Fitting an antibody to Mycoplasma ribosome-binding factor A

How does an antibody hold a surface that mixes charges, exposed backbone and hydrophobic patches? This site on Mycoplasma ribosome-binding factor A posed that problem across a helix, a loop and a strand. All structures here were predicted, and the binding outcomes were computed from them rather than measured.

The target was: MSTVTHQKKEKMFLRAVSQIISEEIKNVNVSYSTVTDVKLSRDGSHLNVYLTFESSKERSLESLQKARGFIRTQLSKRVSLRKVPEIHLKHDSSMETGKRIDEILENIKNNEK

The starting antibody Fv was: VH: EVQLQESGPSLVKPSQTLSLTCSVTGDSITKMSWSWIRKFPGNKLEYMGYISYSGYTSYHPSLKSRISITRDTSKNQHYLQLSSVTTEDTATYYCANRVLGYWGEGTLVTVSA VL: DIVLTQSPATLSVTPGDSVSLSCRASQSILFKLHWYQQKSHESPRLLIKYADESLSGIPSRFSGSGSGTDFTLSINSVETEDFGMYFCQQSFSFPETFGGGTKLEIK

Here is the predicted structure of the unmutated complex.
């Protein structure tokens, strides 16, 4: 599978998971949250989802873990793939969200060659 | 199908508490998170805060000491209270859903002696 | 707070013209930029979500593009009902913020 195709899948998952977490999750006690990045494994079977939270990050992440199954189910409805990856929710541990975003943009530029 | 309507006084005196109600029809407020936004004279929009369907609130830092967003699920309403108002709080106040796809009609509140 | 700078402040056009409205973010917000229209005496209406996603019921002449810090709302062949205010809004970081708006007016 080409690097461009893998990155297109990651972009698709980033959009889908962002919308699911923003619009569809309920009955979970979390602060305002934002998906900042995703990383798809090389074989496409695992998706790391990186998030930031307005407050209470440890409690919010722990609460959100209870919704992994729901997120995977909603993801399967939004994407046309035979196999939907397992979802792994992680706090974005980068100290600088801007640095994380810059790294993403640089990877895009490197793949355009 | 989902409709929102703001209600409350159109004139509030300085130092008093501004209290507004958002009435929702067409669906239950427990299925969504809700936001309050205001538009100042001169077309400046400010996101004030939100309440999740689990009752978690997040407030704009500049308002945190004066703002309260609450709800009453039996009346299908959510509420904004803003204490210690000044003339700088004169604005049109809107309620909306979390992703700002549904907006109320807005209500102009003037703060004047 | 993330600052969104919209330009131009005012855009005067004749119906039938095609236009582009700019929104620039003070830091990267990925694709989490949304466009709203607000006509006189109306509430804001969501036109484009997540930089480029169209919504049901929005005319196809509206389209969005961009990512990171630079975003564009394009209107192909402006119609008389399109005149009004246009705002961008980010949902990347709390508090969510809006741009200062672009007024689209008849020439």
């Amino acid at each position: 599978m080409s690097t461009v195709t893998h990155q297109k899948k990651e972009k698709m998952f980033l959009r889908a998971v962002s919308q699911i977490i923003s619009e569809e999750i309920k009955n979970v006690n979390v602060s305002y949250s934002t998906v900042t990045d995703v990383k798809l494994s090389r074989d496409g079977s695992h998706l790391n989802v990186y998030l930031t939270f307005e407050s209470s990050k440890e409690r919010s992440l722990e609460s959100l873990q209870k919704a992994r199954g729901f997120i995977r189910t909603q993801l399967s409805k939004r994407v046309s793939l035979r196999k939907v990856p397992e979802i792994h929710l992680k706090h974005d541990s980068s100290m600088e969200t801007g640095k994380r975003i810059d790294e993403i943009l640089e990877n895009i530029k490197n793949n355009e060659k | 199908e989902v409709q929102l309507q703001e209600s409350g006084p159109s004139l509030v005196k300085p130092s008093q508490t501004l209290s507004l109600t958002c009435s929702v029809t067409g669906d239950s407020i427990t299925k969504m998170s809700w936001s309050w936004i205001r538009k100042f004279p001169g077309n400046k929009l400010e996101y004030m805060g939100y309440i999740s369907y689990s009752g978690y609130t997040s407030y704009h830092p500049s308002l945190k000491s004066r703002i309260s967003i609450t709800r009453d699920t039996s009346k299908n309403q959510h509420y904004l209270q803003l204490s210690s108002v000044t003339t700088e709080d004169t604005a049109t106040y809107y309620c909306a859903n979390r992703v700002l796809g549904y907006w109320g009609e807005g209500t102009l509140v003037t703060v004047s002696a | 707070d993330i600052v969104l700078t919209q330009s131009p402040a005012t855009l005067s056009v004749t119906p039938g013209d095609s236009v582009s409205l700019s929104c620039r973010a003070s830091q990267s917000i990925l694709f989490k930029l949304h466009w709203y229209q607000q006509k006189s005496h109306e509430s804001p209406r969501l036109l484009i979500k997540y930089a480029d996603e169209s919504l049901s019921g929005i005319p196809s002449r509206f389209s969005g593009s961009g990512s990171g810090t630079d975003f564009t709302l394009s209107i192909n062949s402006v119609e008389t009902e399109d005149f009004g205010m246009y705002f961008c809004q980010q949902s990347f970081s709390f508090p969510e913020t809006f741009g200062g708006g672009t007024k689209l007016e008849i020439k």

Numbering ran sequentially along each chain. Heavy and light residues belonged to the antibody, and each trial altered the working design, the best so far.

Trial 1, heavy Y53F with light Y50V, was a large predicted regression. Heavy Y53 had hydrogen-bonded to the backbone of target I25 and K26, and light Y50 had lain against target Q19. Losing a hydroxyl or a ring could have mattered, but no reliable pose emerged.

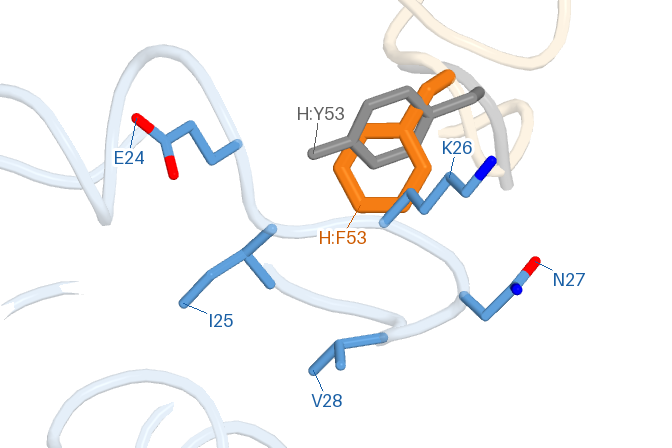
Heavy Y53F overlaid on the earlier pose near target I25 and K26, with the old side chain gray, the new orange and the target blue. Only one of the repeated predictions is pictured each time, with dashes for its possible hydrogen bonds; the description keeps to bonds found in a majority of the models.

In trial 2, the heavy Y56F and light Y50F variant was predicted to associate far less readily. Heavy Y56 had rested on target V30 and S31. Only hydroxyls were removed, yet the placement became uncertain, which the earlier contacts did not explain.

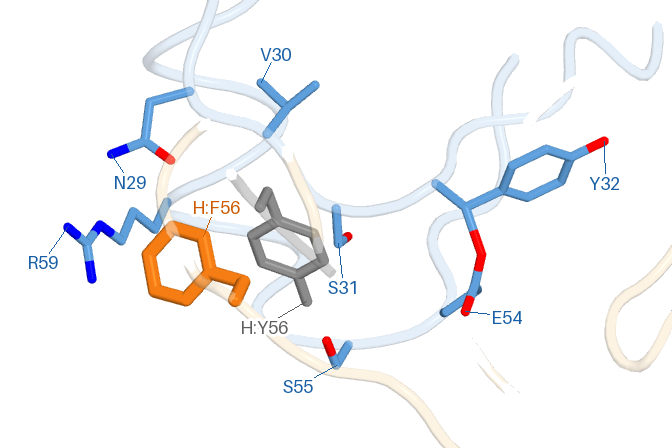
Heavy Y56F near target V30 and S31.

With heavy S58F and light K32Q, trial 3 was expected to grip much more loosely. The serine had hydrogen-bonded to target E54, as phenylalanine's side chain cannot, and the lysine had bonded to target V35's backbone. Neither replacement could be placed with confidence.

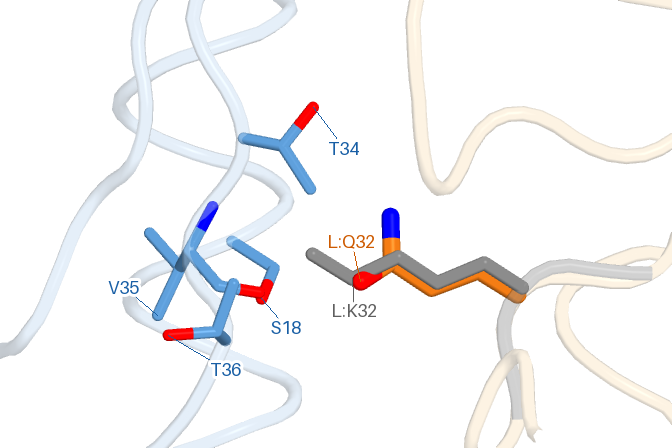
Light K32Q overlaid on the earlier pose near target T34 and V35.

Trial 4's light F31H and F92L were predicted to leave the antibody far less able to bind. Light F31 had covered target L14, R15 and S18, and light F92 had met target T36. Both surfaces may have favored a broad hydrophobic ring, though the variant had no dependable pose.

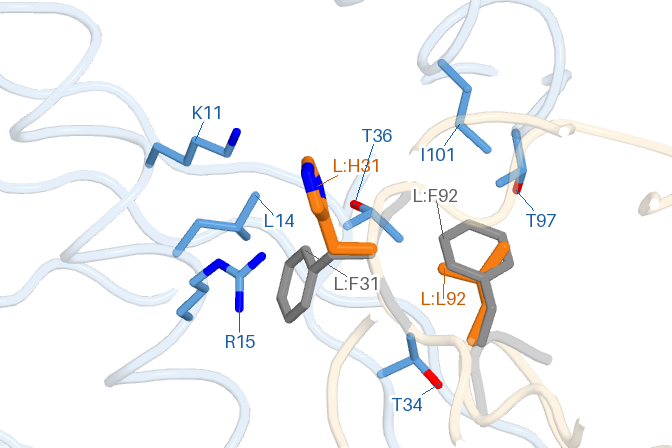
Light F31H and F92L overlaid on the earlier pose near target L14, R15 and T36.

Trial 5, heavy K31S with light K32Y, was a predicted improvement. Heavy position 31 only grazed target K26, before and after. Light Y32 kept the lysine's contacts with target T34 and V35, and added packing and a hydrogen bond at target S18, plausibly tying helix and strand together. Elsewhere, light S91's backbone bonded to target Y32, while heavy K64 lost its salt bridge to target E54. Both changes were carried forward, their separate effects unknown.

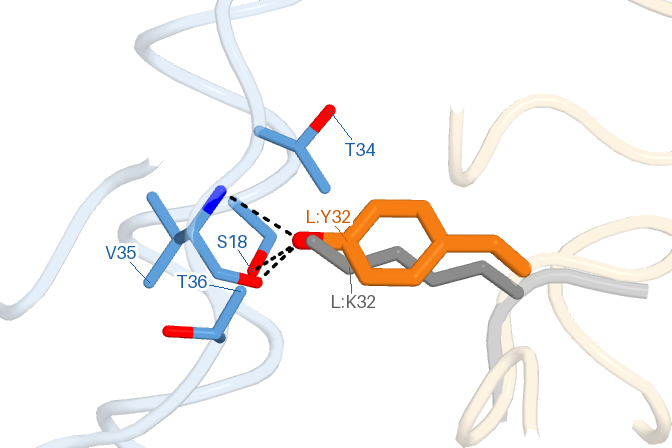
Light K32Y near target S18, T34 and V35.

In trial 6, the heavy S58G and light Y50K variant was modelled as associating far less readily. Glycine removed the hydroxyl serving target E54, and lysine replaced a tyrosine that now also hydrogen-bonded to target E23. No trustworthy pose remained to show which mattered.

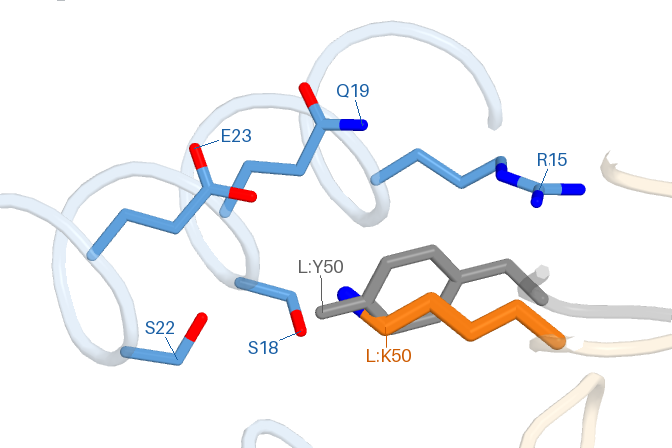
Light Y50K near target Q19 and E23.

With heavy S31R and light Y50H, trial 7 was expected to grip much more loosely. Heavy R31 gained contact with target K26. Light H50 kept its backbone bond to target R15 but lost target Q19 and E23, suggesting that the smaller ring fell short.

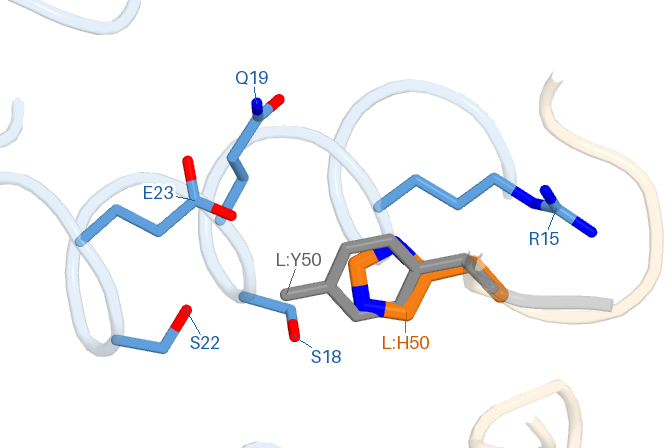
Light Y50H near target R15, Q19 and E23.

Trial 8's heavy Y56F and light F31V were predicted to leave the antibody less able to bind. Heavy position 56 lost a hydrogen bond to target S55 and only brushed target V30 and S31, while the valine scarcely reached the helix. Light E53's salt bridge to target R15 also went, and new contacts nearby apparently did not compensate.

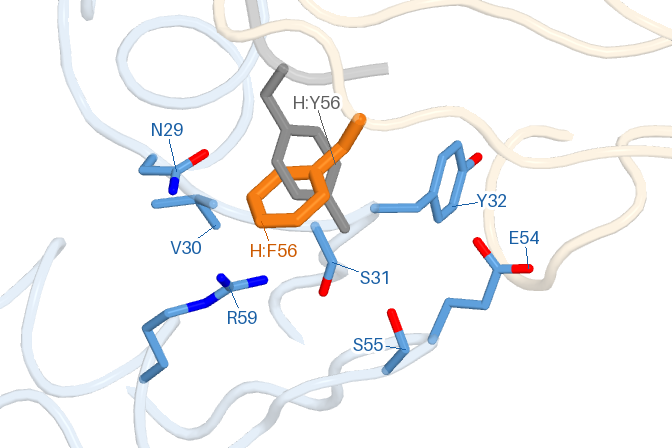
Heavy Y56F near target V30, S31 and S55.

Trial 9, heavy Y56W with light F31W, was a predicted regression. Heavy W56 spread onto target N29, S56 and R59 but lost the bond to target S55, and light W31 lost target S18. Larger rings did not seem to fit better.

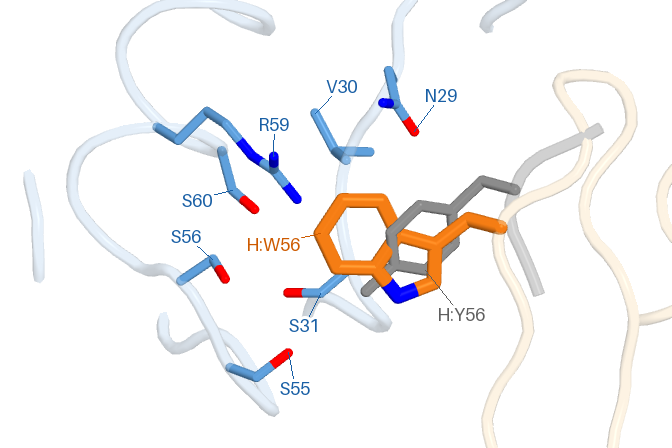
Heavy Y56W near target N29, S55 and R59.

In trial 10, the light Y32D and E53R variant was predicted to associate far less readily. Aspartate removed the ring spanning target S18 and T34, and arginine replaced a salt-bridge partner of target R15 with a like charge. Repulsion was plausible, but the pose was too uncertain to tell.

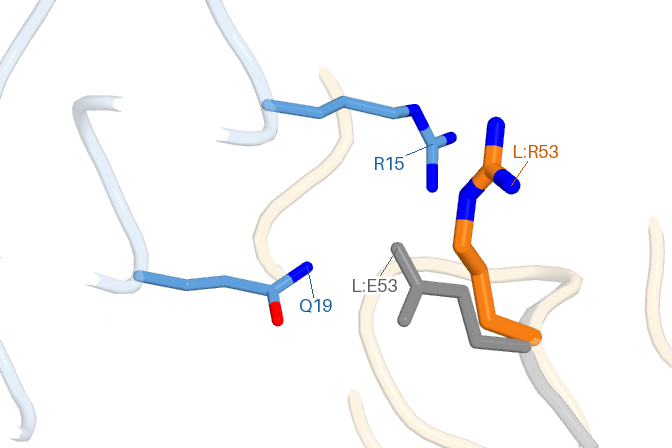
Light E53R overlaid on the earlier pose near target R15 and Q19.

With heavy Y53S and light E96L, trial 11 was expected to grip more tightly. The serine gave up the tyrosine's packing and backbone bonds along target I25 to N27, while neighboring heavy S54 settled against target N27. Light L96 still packed against target Y32, without glutamate's hydrogen bond. Avoiding a partly buried charge may have helped, though neither change was tested alone. Both entered the working design.

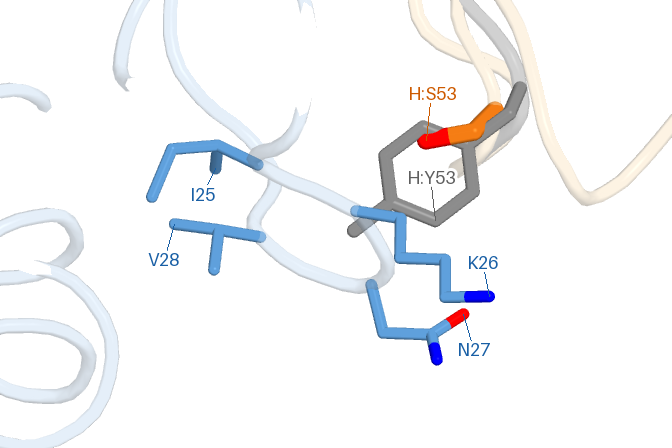
Heavy Y53S near target I25, K26 and N27.

Trial 12's heavy Y56F and light D52W were predicted to leave the antibody far less able to bind. Heavy F56 retained the packing on target V30 and S31, but light W52 merely leaned on target R15, where aspartate had formed a salt bridge. That loss may have been costly, and heavy R98 also lost its bond to target S22's backbone.

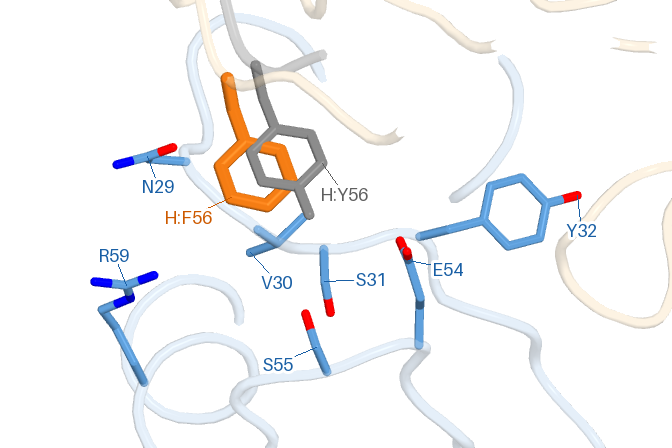
Heavy Y56F near target V30 and S31.

Trial 13, light Y32W with F94M, was a large predicted regression. Tryptophan reached target S22 but lost the bonds to target S18 and V35, perhaps because it lacked tyrosine's hydroxyl. Methionine kept phenylalanine's contacts with target Y32 and E54, while heavy V99 slipped off target E23.

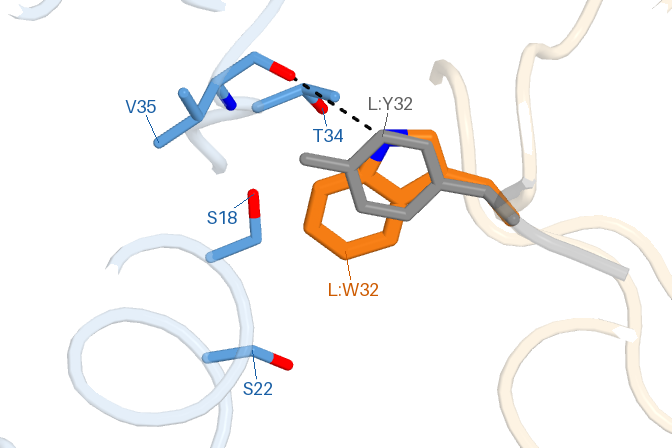
Light Y32W near target S18, S22 and V35.

In trial 14, the heavy Y56F and light S91D variant was modelled as associating far less readily. Heavy F56 traded target V30 for target S56, and light D91 kept the backbone bond to target Y32. These small shifts explained little, though the added charge may have been poorly accommodated.

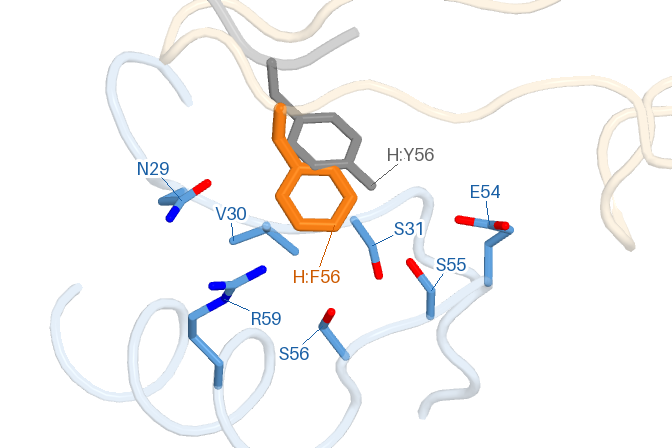
Heavy Y56F near target V30, S31 and S56.

With heavy R98L and light F31Q, trial 15 was expected to grip much more loosely. The arginine had bonded to target S22's backbone and lain against target Y32, a double role leucine could hardly fill. Glutamine removed the ring covering target L14. No convincing pose was found.

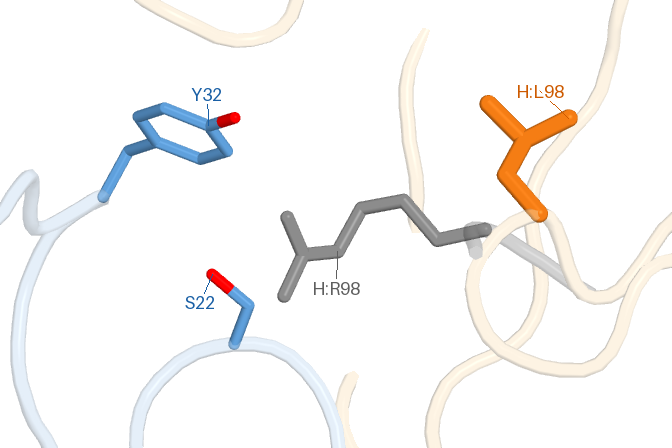
Heavy R98L overlaid on the earlier pose near target S22 and Y32.

Trial 16's light S28R and L96H were predicted to leave the antibody less able to bind. Light position 28 had no stable target contact either way. Histidine kept the packing on target Y32 and restored a hydrogen bond, so the decline hinted that this pocket preferred a nonpolar side chain.

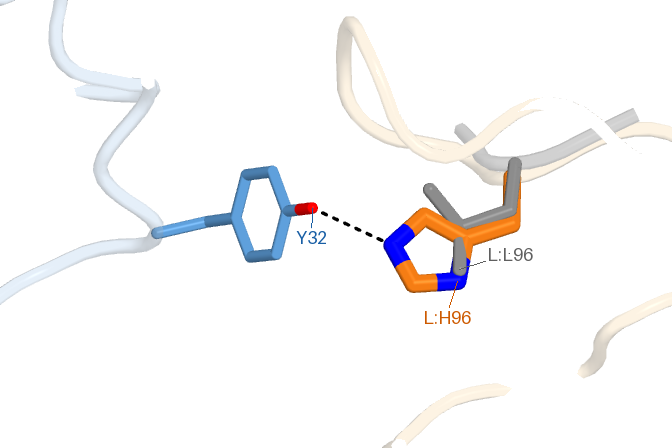
Light L96H near target Y32.

The best design came from trial 11 and carried heavy K31S and Y53S with light K32Y and E96L. It had a confidently modelled interface and was predicted to bind far better than the start.

Its sequence was: VH: EVQLQESGPSLVKPSQTLSLTCSVTGDSITSMSWSWIRKFPGNKLEYMGYISSSGYTSYHPSLKSRISITRDTSKNQHYLQLSSVTTEDTATYYCANRVLGYWGEGTLVTVSA VL: DIVLTQSPATLSVTPGDSVSLSCRASQSILFYLHWYQQKSHESPRLLIKYADESLSGIPSRFSGSGSGTDFTLSINSVETEDFGMYFCQQSFSFPLTFGGGTKLEIK

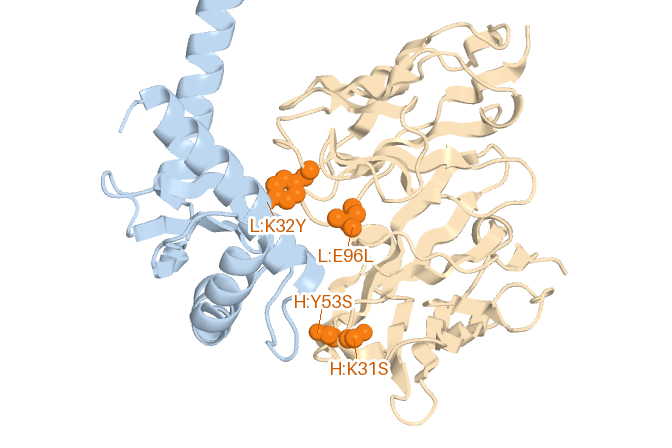
The final complex, with the target pale blue, the antibody pale orange and the changed side chains as orange spheres.

What did this target want? Since changes came in pairs, each preference remained an inference. Along the helix, the predictions favored acidic light D52 and E53 facing target R15, phenylalanine at light 31 over target L14, and tyrosine at light 50 against target Q19 and E23. They favored another tyrosine at light 32, linking target S18 to the strand, where light L30 and F92 covered target T36.

Around target Y32, they favored close packing from heavy Y50 and R98 and light F94 and L96. Along the loops, they favored tyrosine at heavy 56 and serine at heavy 58 for target E54, with room for a small residue at heavy 53. They argued against removing the acids near target R15, adding charge beside target Y32, and swapping the well-seated rings at light 31, 32 and 50 or heavy 56, even for close relatives.